The target is the ribonuclease P protein component from Candidatus Magasanikbacteria.

Target sequence: MLAREYRISADKDIKRILKLGKRQSVPECSVYMMPNSVGHTRVCVVVASGVSKRAIVRNRLKRQAREVLRAAIFDGRLNRALDVVVMIRAASATITDEQRVGFYKKLFERCHILSS

Starting antibody Fv, with each chain numbered sequentially: VH: QVQLVQSGGEVKKPGASVKVSCKASGYTSTFYIMSWVRQAPGQGLEWMGWILIDLGMPNYEQKFQGRVTMTTDTSTGTAYMELRSLTSDDTAVYYCARSPVLYSRRKRTYGMDVWGQGTTVTVSS VL: DIQLTQSPDSLAVSLGERATINCKSSQSLYKRPYRQNALAWYQQKPGQPPKLLIYWASTRESGVPDRFSGSGSGTDFTLTISSLQAEDVAVYYCQQLLRLPYTFGGGTKVDIK

Predicted starting complex, target first:
Amino acid sequence: MLAREYRISADKDIKRILKLGKRQSVPECSVYMMPNSVGHTRVCVVVASGVSKRAIVRNRLKRQAREVLRAAIFDGRLNRALDVVVMIRAASATITDEQRVGFYKKLFERCHILSS
Amino acid sequence: QVQLVQSGGEVKKPGASVKVSCKASGYTSTFYIMSWVRQAPGQGLEWMGWILIDLGMPNYEQKFQGRVTMTTDTSTGTAYMELRSLTSDDTAVYYCARSPVLYSRRKRTYGMDVWGQGTTVTVSS
Amino acid sequence: DIQLTQSPDSLAVSLGERATINCKSSQSLYKRPYRQNALAWYQQKPGQPPKLLIYWASTRESGVPDRFSGSGSGTDFTLTISSLQAEDVAVYYCQQLLRLPYTFGGGTKVDIK
Repeated sequence: MLAREYRISADKDIKRILKLGKRQSVPECSVYMMPNSVGHTRVCVVVASGVSKRAIVRNRLKRQAREVLRAAIFDGRLNRALDVVVMIRAASATITDEQRVGFYKKLFERCHILSS
Repeated sequence: QVQLVQSGGEVKKPGASVKVSCKASGYTSTFYIMSWVRQAPGQGLEWMGWILIDLGMPNYEQKFQGRVTMTTDTSTGTAYMELRSLTSDDTAVYYCARSPVLYSRRKRTYGMDVWGQGTTVTVSS
Repeated sequence: DIQLTQSPDSLAVSLGERATINCKSSQSLYKRPYRQNALAWYQQKPGQPPKLLIYWASTRESGVPDRFSGSGSGTDFTLTISSLQAEDVAVYYCQQLLRLPYTFGGGTKVDIK
């Protein structure tokens, strides 16, 4: 579980990032980024409308993305002054758990959230 | 081996703009942060803001918000700082510097560890 | 904004003697995500850009002589030069890296007595 200082909690902040943030997208997810003044990266994971009607599936997808981000925090690779929203899209539900974790790591590297 | 080389000094009139360049050499990655710091004659250091080089995303100190623009050209490895509506209070040496780098389990420097040589900007009538 | 107050403003020390520079922050600089005090020290010699000496309050940058050491935590920090050398004549600045804007202290000029 991510510590509170690493989470974006205000809905208005999340909406602003989704509207104005720099976007990187692949079929499985979109990543939105904005600079912040807190001096370290904060994250939020959301599931796009229509990914699944089943809460178990949506919660599993969120948990897996959060675990990649949590591991990056402990490795010190998620240590930039960015607010980051990860939007999970429907294609993420069609791949295996192992494929999904490896995919998130490569996506976050391409988005320069994680160092290579 | 790693260097930051800045553009030459400039003399400007009040109301003009100045654009200072800072070129990184000896680097193979764009994954870093470039800060801009200025120092008026006989004065201390003043942090102006920074830019995420790879993302082109700046963050400005409030005092300069609206007057400063920081940009990057990742194809040449060059960062730029433009300051508009100059007054005599803007006379200073302007430095680029790499600001705090990524923290990792391995020890990493957390400070401005590489500095450009400075660019003197003089604002006079 | 976080204010940093350095003292003294200037200091004259005989060669080979100890120089002590203080930096006091208006807020604790303990950065919870990294579990470290986010304070750096810089040396600026005349006509040169600043040079990083110390980061995380007490960690020496590579190539910095052992006579330079940093200490302190929370709001109170110290840079010590254990045996002043001629090449140490400079202005020394602290900087907080807890959160933006990354403000500097006002500087301490060190001279040889």

All structures and changes in binding described here come from computation, not from experiment.

## Trial 1: heavy-chain 58, 59 and 105

The heavy-chain mutations P58V, N59R and R105Y together are strongly disfavored by the calculation. In the starting design, Pro58 in CDR-H2 grazes target Pro35, Asn59 hydrogen-bonds to the backbone of target Asn36, and Arg105 in CDR-H3 rests against target Asp75. The variant cannot be placed reliably on the target. Losing the short Asn59 amide may matter, but the three effects cannot be separated.

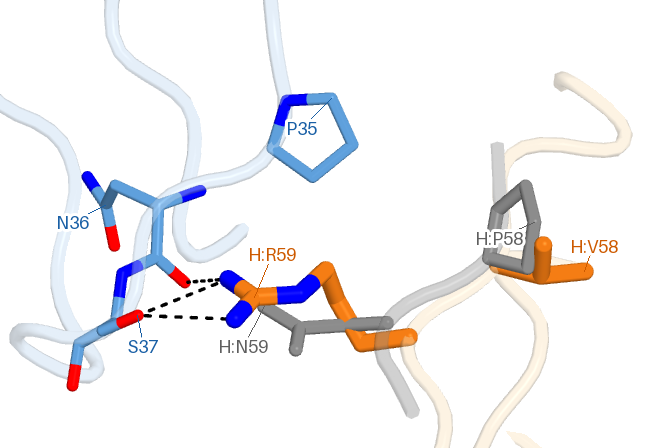
Heavy-chain N59R and P58V near target Pro35, Asn36 and Ser37, with old side chains gray, new ones orange and target residues blue. Throughout, dashed lines are the polar contacts of just the one model drawn; the text follows the consensus of the predictions, so the two can differ.

## Trial 2: heavy-chain 101

Heavy-chain V101S makes the design far less likely to bind, by the model. Val101 in CDR-H3 only brushes target Asn79, yet the serine variant has no dependable pose. So light a contact does not explain the loss; the branched, nonpolar valine may help shape the loop.

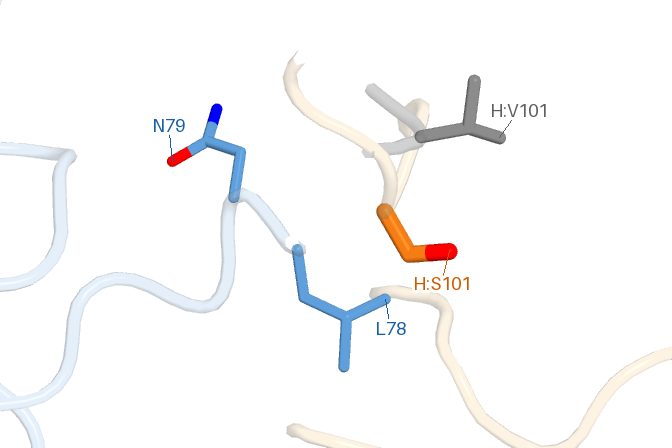
Heavy-chain V101S beside target Leu78 and Asn79.

## Trial 3: heavy-chain 103

Heavy-chain Y103L performs about the same in silico as the starting design. Tyr103 in CDR-H3 skims target Asp75, Gly76 and Arg77, whereas leucine forms a backbone-to-backbone hydrogen bond with Gly76 and lies against target Arg80. These contacts bring no clear benefit here, and the starting sequence remains the working design.

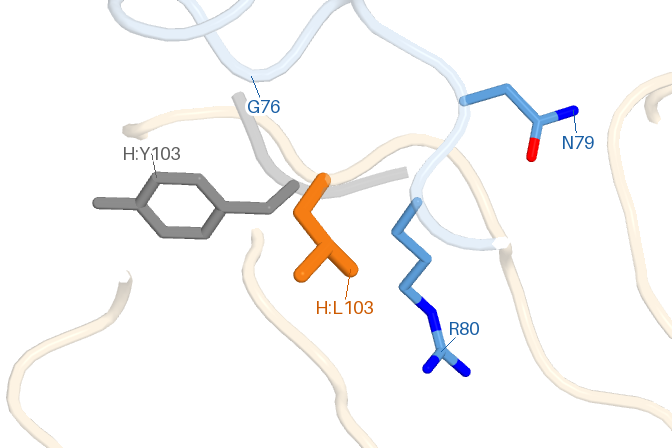
Heavy-chain Y103L with target Gly76, Asn79 and Arg80.

## Trial 4: heavy-chain 31, 103 and 105

The combination of heavy-chain F31M, Y103H and R105K is favored by the calculation and becomes the working design. In CDR-H1, Met31 keeps the phenylalanine's contact with target His112 but not with Ser115. His103 gains the backbone hydrogen bond to target Gly76, while Lys105 gives up the arginine's contact with target Asp75 and finds no stable partner.

In the light chain, Lys31 now meets target Gly39 and Arg32 forms a salt bridge with target Glu5. The gain may reflect better seating of the whole Fv, and no single mutation can be credited.

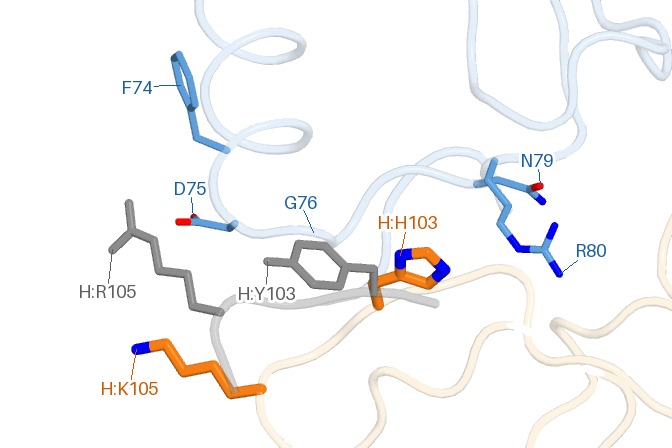
Heavy-chain Y103H and R105K with target Phe74, Asp75, Gly76, Asn79 and Arg80.

## Trial 5: light-chain 32, 100 and 102

With light-chain R32N, L100M and Y102R, the variant underperforms the working design by a wide margin in silico. Arg32 in CDR-L1 supplies the salt bridge to target Glu5. In CDR-L3, Leu100 contacts target Ser37 and hydrogen-bonds with it through the backbone, and Tyr102 lightly touches target Gly39 and Arg80.

No reliable complex emerges for the variant. Removing the charge pair and placing an arginine near target Arg80 are both plausible causes, though neither is tested alone.

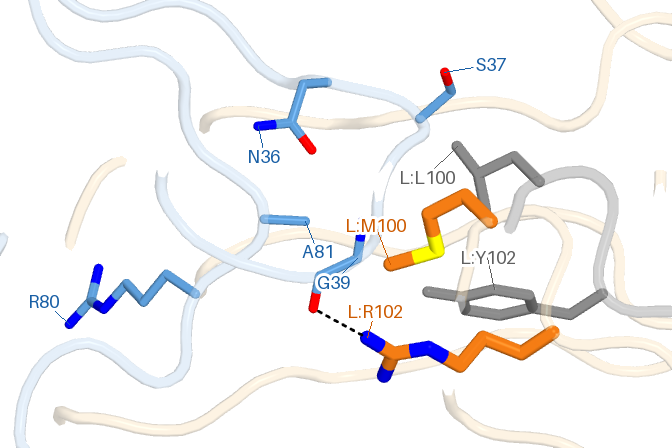
Light-chain L100M and Y102R with target Asn36, Ser37, Gly39, Arg80 and Ala81.

## Trial 6: heavy-chain 55

The calculation strongly disfavors heavy-chain L55W. Leu55 in CDR-H2 sits against target Leu82, and tryptophan extends that contact to target Lys22 and Met33. However, heavy-chain Asp54 loses its packing and hydrogen bond with target His112, and heavy-chain Leu102 leaves target Arg77. The bulky indole probably displaces its neighbors, costing more than it adds.

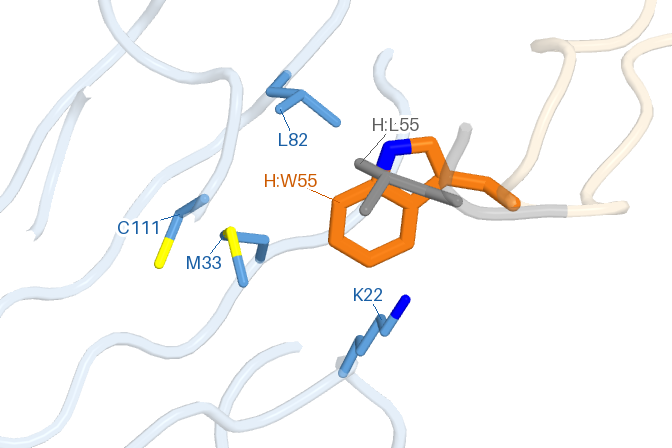
Heavy-chain L55W among target Lys22, Met33, Leu82 and Cys111.

## Trial 7: heavy-chain 102

Heavy-chain L102Y is more likely to bind, by the model, and is carried forward. Leu102 in CDR-H3 lies against target Arg77, Leu78, Asn79 and Ser115. Tyrosine preserves these contacts, reaches target Leu114 and hydrogen-bonds to the backbone of target His112. A long aromatic side chain with a polar tip appears well suited to bridging these two loop segments.

Elsewhere, heavy-chain Leu55 gains packing with target His112 and a backbone hydrogen bond to target Lys22, and light-chain Tyr102 hydrogen-bonds to target Arg80. Heavy-chain Asp54 loses its hydrogen bond to His112, so that bond seems dispensable.

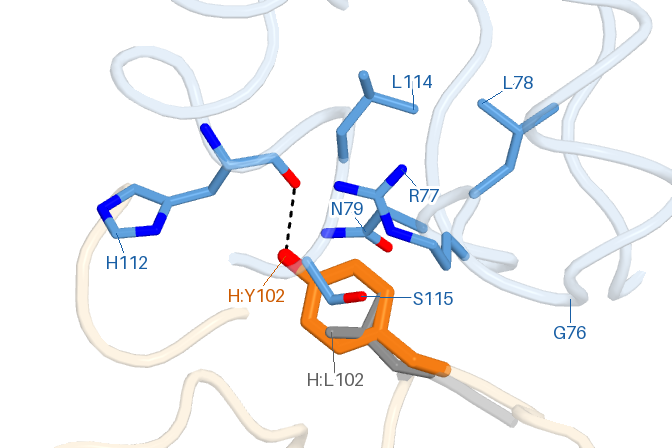
Heavy-chain L102Y with target Gly76, Arg77, Leu78, Asn79, His112, Leu114 and Ser115.

## Trial 8: heavy-chain 102

Heavy-chain Y102H underperforms the working design in silico. Histidine retains the packing with target Arg77, Leu78, Asn79 and Ser115, but loses Leu114 and hydrogen-bonds to the backbone of Arg77 instead of His112. Light-chain Lys31 also parts from target Gly39, and light-chain Tyr102 loses its bond to target Arg80. The smaller ring seems too short to span the site as tyrosine does.

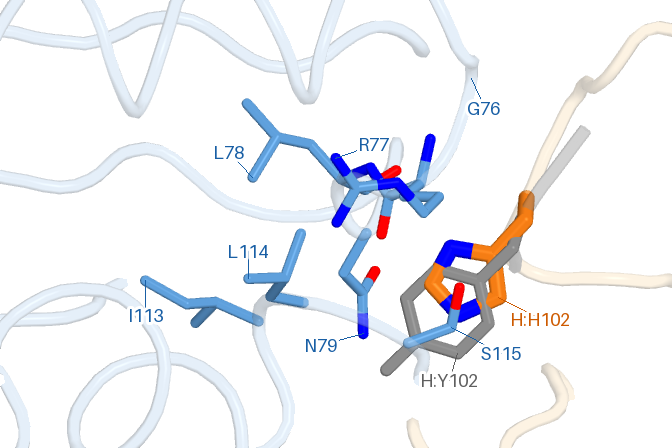
Heavy-chain Y102H with target Gly76, Arg77, Leu78, Asn79, Ile113, Leu114 and Ser115.

## Trial 9: heavy-chain 103

Heavy-chain H103L is favored by the calculation and joins the working design. Leucine keeps the histidine's backbone hydrogen bond with target Gly76 and adds packing against target Arg80, presumably along its aliphatic stem. Heavy-chain Lys105 now contacts target Phe74, while light-chain Tyr102 loses its hydrogen bond to Arg80.

Leucine made no clear difference in trial 3, where it replaced tyrosine and had different neighbors. Its value therefore seems to depend on both the residue replaced and the surrounding sequence.

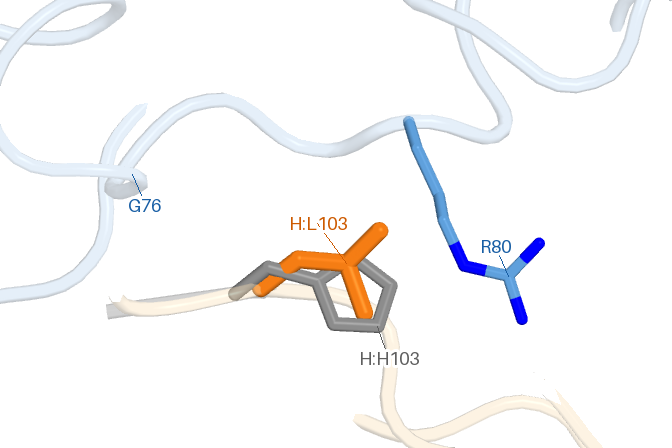
Heavy-chain H103L beside target Gly76 and Arg80.

## Trial 10: heavy-chain 50 and 105, light-chain 100

Combining heavy-chain W50K and K105A with light-chain L100N leaves the design much less likely to bind, by the model. In the working design, Trp50 in CDR-H2 covers target Ala81, Lys105 packs against target Phe74 and hydrogen-bonds to its backbone, and light-chain Leu100 holds target Ser37. The variant's position on the target is unresolved. A charged lysine is probably a poor partner for Ala81, but any of the mutations could contribute.

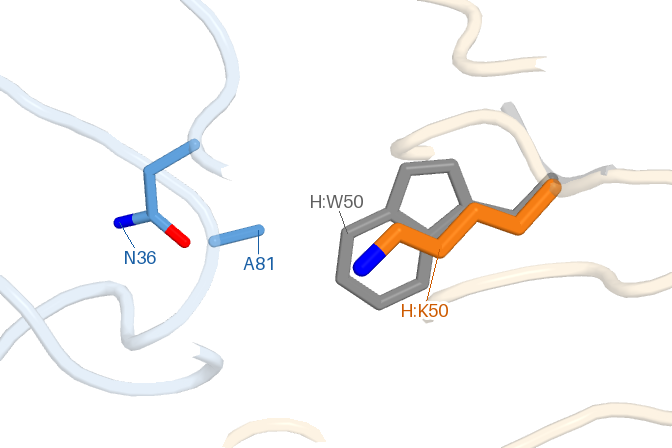
Heavy-chain W50K near target Asn36 and Ala81, with the variant overlaid on the working design's pose.

## Trial 11: heavy-chain 102

Heavy-chain Y102G falls far short of the working design in silico. Tyrosine's broad packing and its hydrogen bond to target His112 give way to faint contacts with target Arg77 and Ser115, and the pose shifts. Heavy-chain Pro100 and Val101 lose their backbone hydrogen bonds to target Arg80, and heavy-chain Leu52 leaves target Ala81.

New interactions do not compensate: heavy-chain Asp54 forms a salt bridge with Arg80 and a hydrogen bond to His112, and Val101 leans on Arg80. The tyrosine side chain appears to anchor the loop in register.

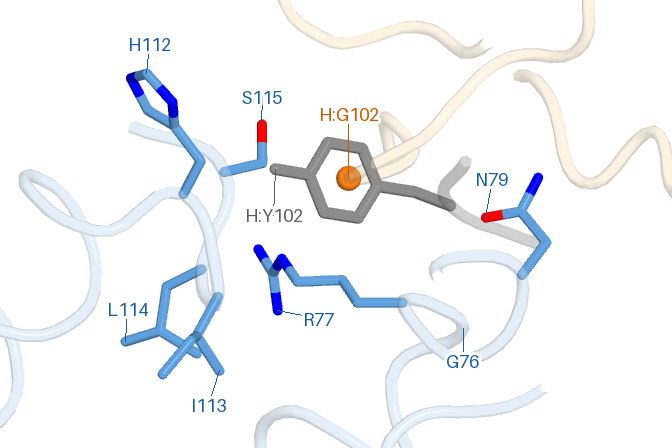
Heavy-chain Y102G with target Gly76, Arg77, Asn79, His112, Ile113, Leu114 and Ser115.

## Trial 12: heavy-chain 101

Heavy-chain V101G is heavily disfavored by the calculation. Glycine keeps the backbone hydrogen bond with target Arg80 but loses the valine's packing against target Asn79. Heavy-chain Tyr102 also withdraws from target Asn79 and Leu114, and heavy-chain Leu52 from target Ala81. Together with V101S, this suggests that valine's bulk and restricted backbone help position its neighbors.

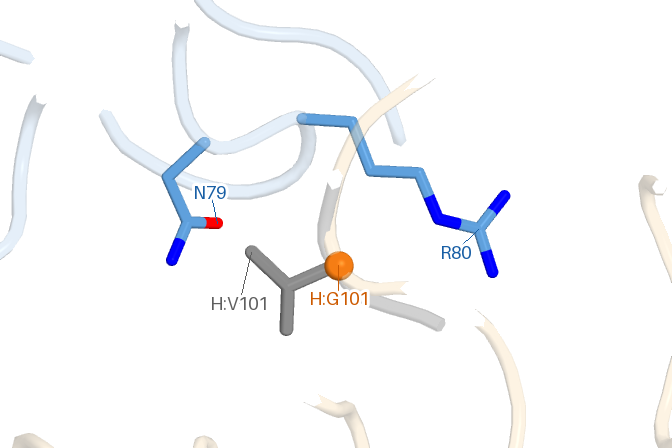
Heavy-chain V101G beside target Asn79 and Arg80.

## Trial 13: heavy-chain 100 and 103, light-chain 31

A variant carrying heavy-chain P100Q and L103V with light-chain K31Y is far less likely to bind, by the model. Gln100 retains the proline's backbone hydrogen bond to target Arg80, but Val103 loses the bond to target Gly76 and only grazes Gly76 and Arg80. In CDR-L1, Tyr31 still packs against target His40 but lacks the lysine's contact with Gly39 and its hydrogen bonds to His40 and the Val38 backbone.

Heavy-chain Lys105 also loses its packing on target Phe74, and the hydrogen bonds from heavy-chain Tyr110 to target Gly39 and from light-chain Pro33 to target Tyr6 disappear. Both chains appear to loosen, with no single mutation identifiable as the cause.

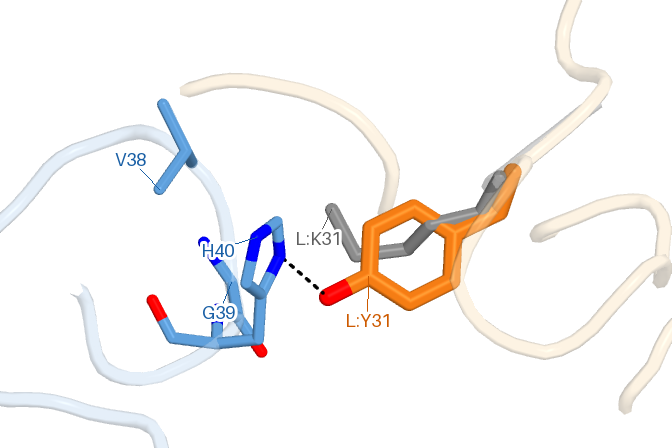
Light-chain K31Y with target Val38, Gly39 and His40.

## Trial 14: heavy-chain 110

Heavy-chain Y110E is neither favored nor disfavored by the calculation and is not retained. Both side chains at this CDR-H3 position pack against target Arg80, but glutamate trades the hydrogen bond to the target Gly39 backbone for a salt bridge with Arg80. Heavy-chain Met57 gains contacts with target Met34 and Leu82. Light-chain Lys31 exchanges its interactions with target Val38 and His40 for a hydrogen bond to the Gly39 backbone. Gains and losses apparently cancel.

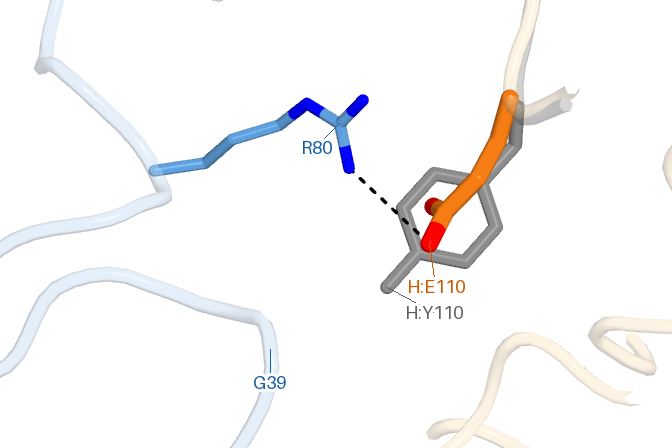
Heavy-chain Y110E with target Gly39 and Arg80.

## Final design and target preferences

The best design is the one reached in trial 9, which differs from the start by heavy-chain F31M, L102Y, Y103L and R105K. It far outperforms the starting design in silico, and its interface is modelled with confidence.

Final sequence: VH: QVQLVQSGGEVKKPGASVKVSCKASGYTSTMYIMSWVRQAPGQGLEWMGWILIDLGMPNYEQKFQGRVTMTTDTSTGTAYMELRSLTSDDTAVYYCARSPVYLSKRKRTYGMDVWGQGTTVTVSS VL: DIQLTQSPDSLAVSLGERATINCKSSQSLYKRPYRQNALAWYQQKPGQPPKLLIYWASTRESGVPDRFSGSGSGTDFTLTISSLQAEDVAVYYCQQLLRLPYTFGGGTKVDIK

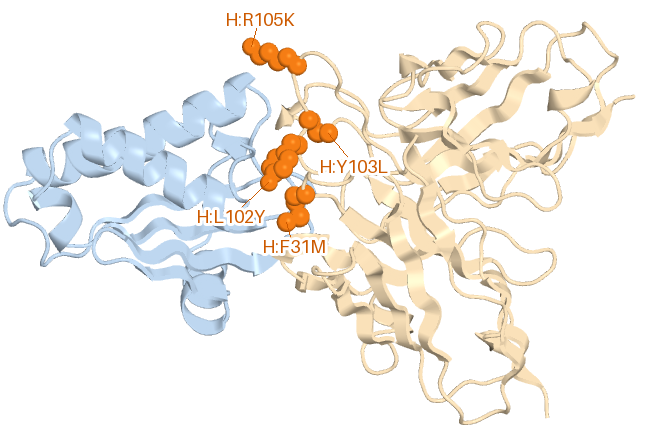
The final complex, with the target pale blue, the binder pale orange and side chains that differ from the start shown as orange spheres.

The predictions favor a CDR-H3 that follows the target loop from Gly76 to Arg80, held by backbone hydrogen bonds from heavy-chain Pro100, Val101 and Leu103. The best-supported side chains are a branched, nonpolar valine at 101 and a tyrosine at 102 that reaches target His112 and Leu114. Leucine suits 103 in this setting, while 110 accepts either tyrosine or glutamate beside target Arg80.

Around this core, the modelled interface places nonpolar heavy-chain Ile33, Trp50, Leu52, Leu55 and Met57 over the patch formed by target Met33, Pro35, Ala81 and Leu82. The target loop from Asn36 to His40 takes hydrogen bonds from heavy-chain Asn59 and light-chain Lys31 and Leu100, although these positions were varied only in combination with others.

The calculations argue against serine or glycine at heavy-chain 101, histidine or glycine at 102, and tryptophan at 55. They favor added contacts chiefly when the neighboring loops stay seated on the target.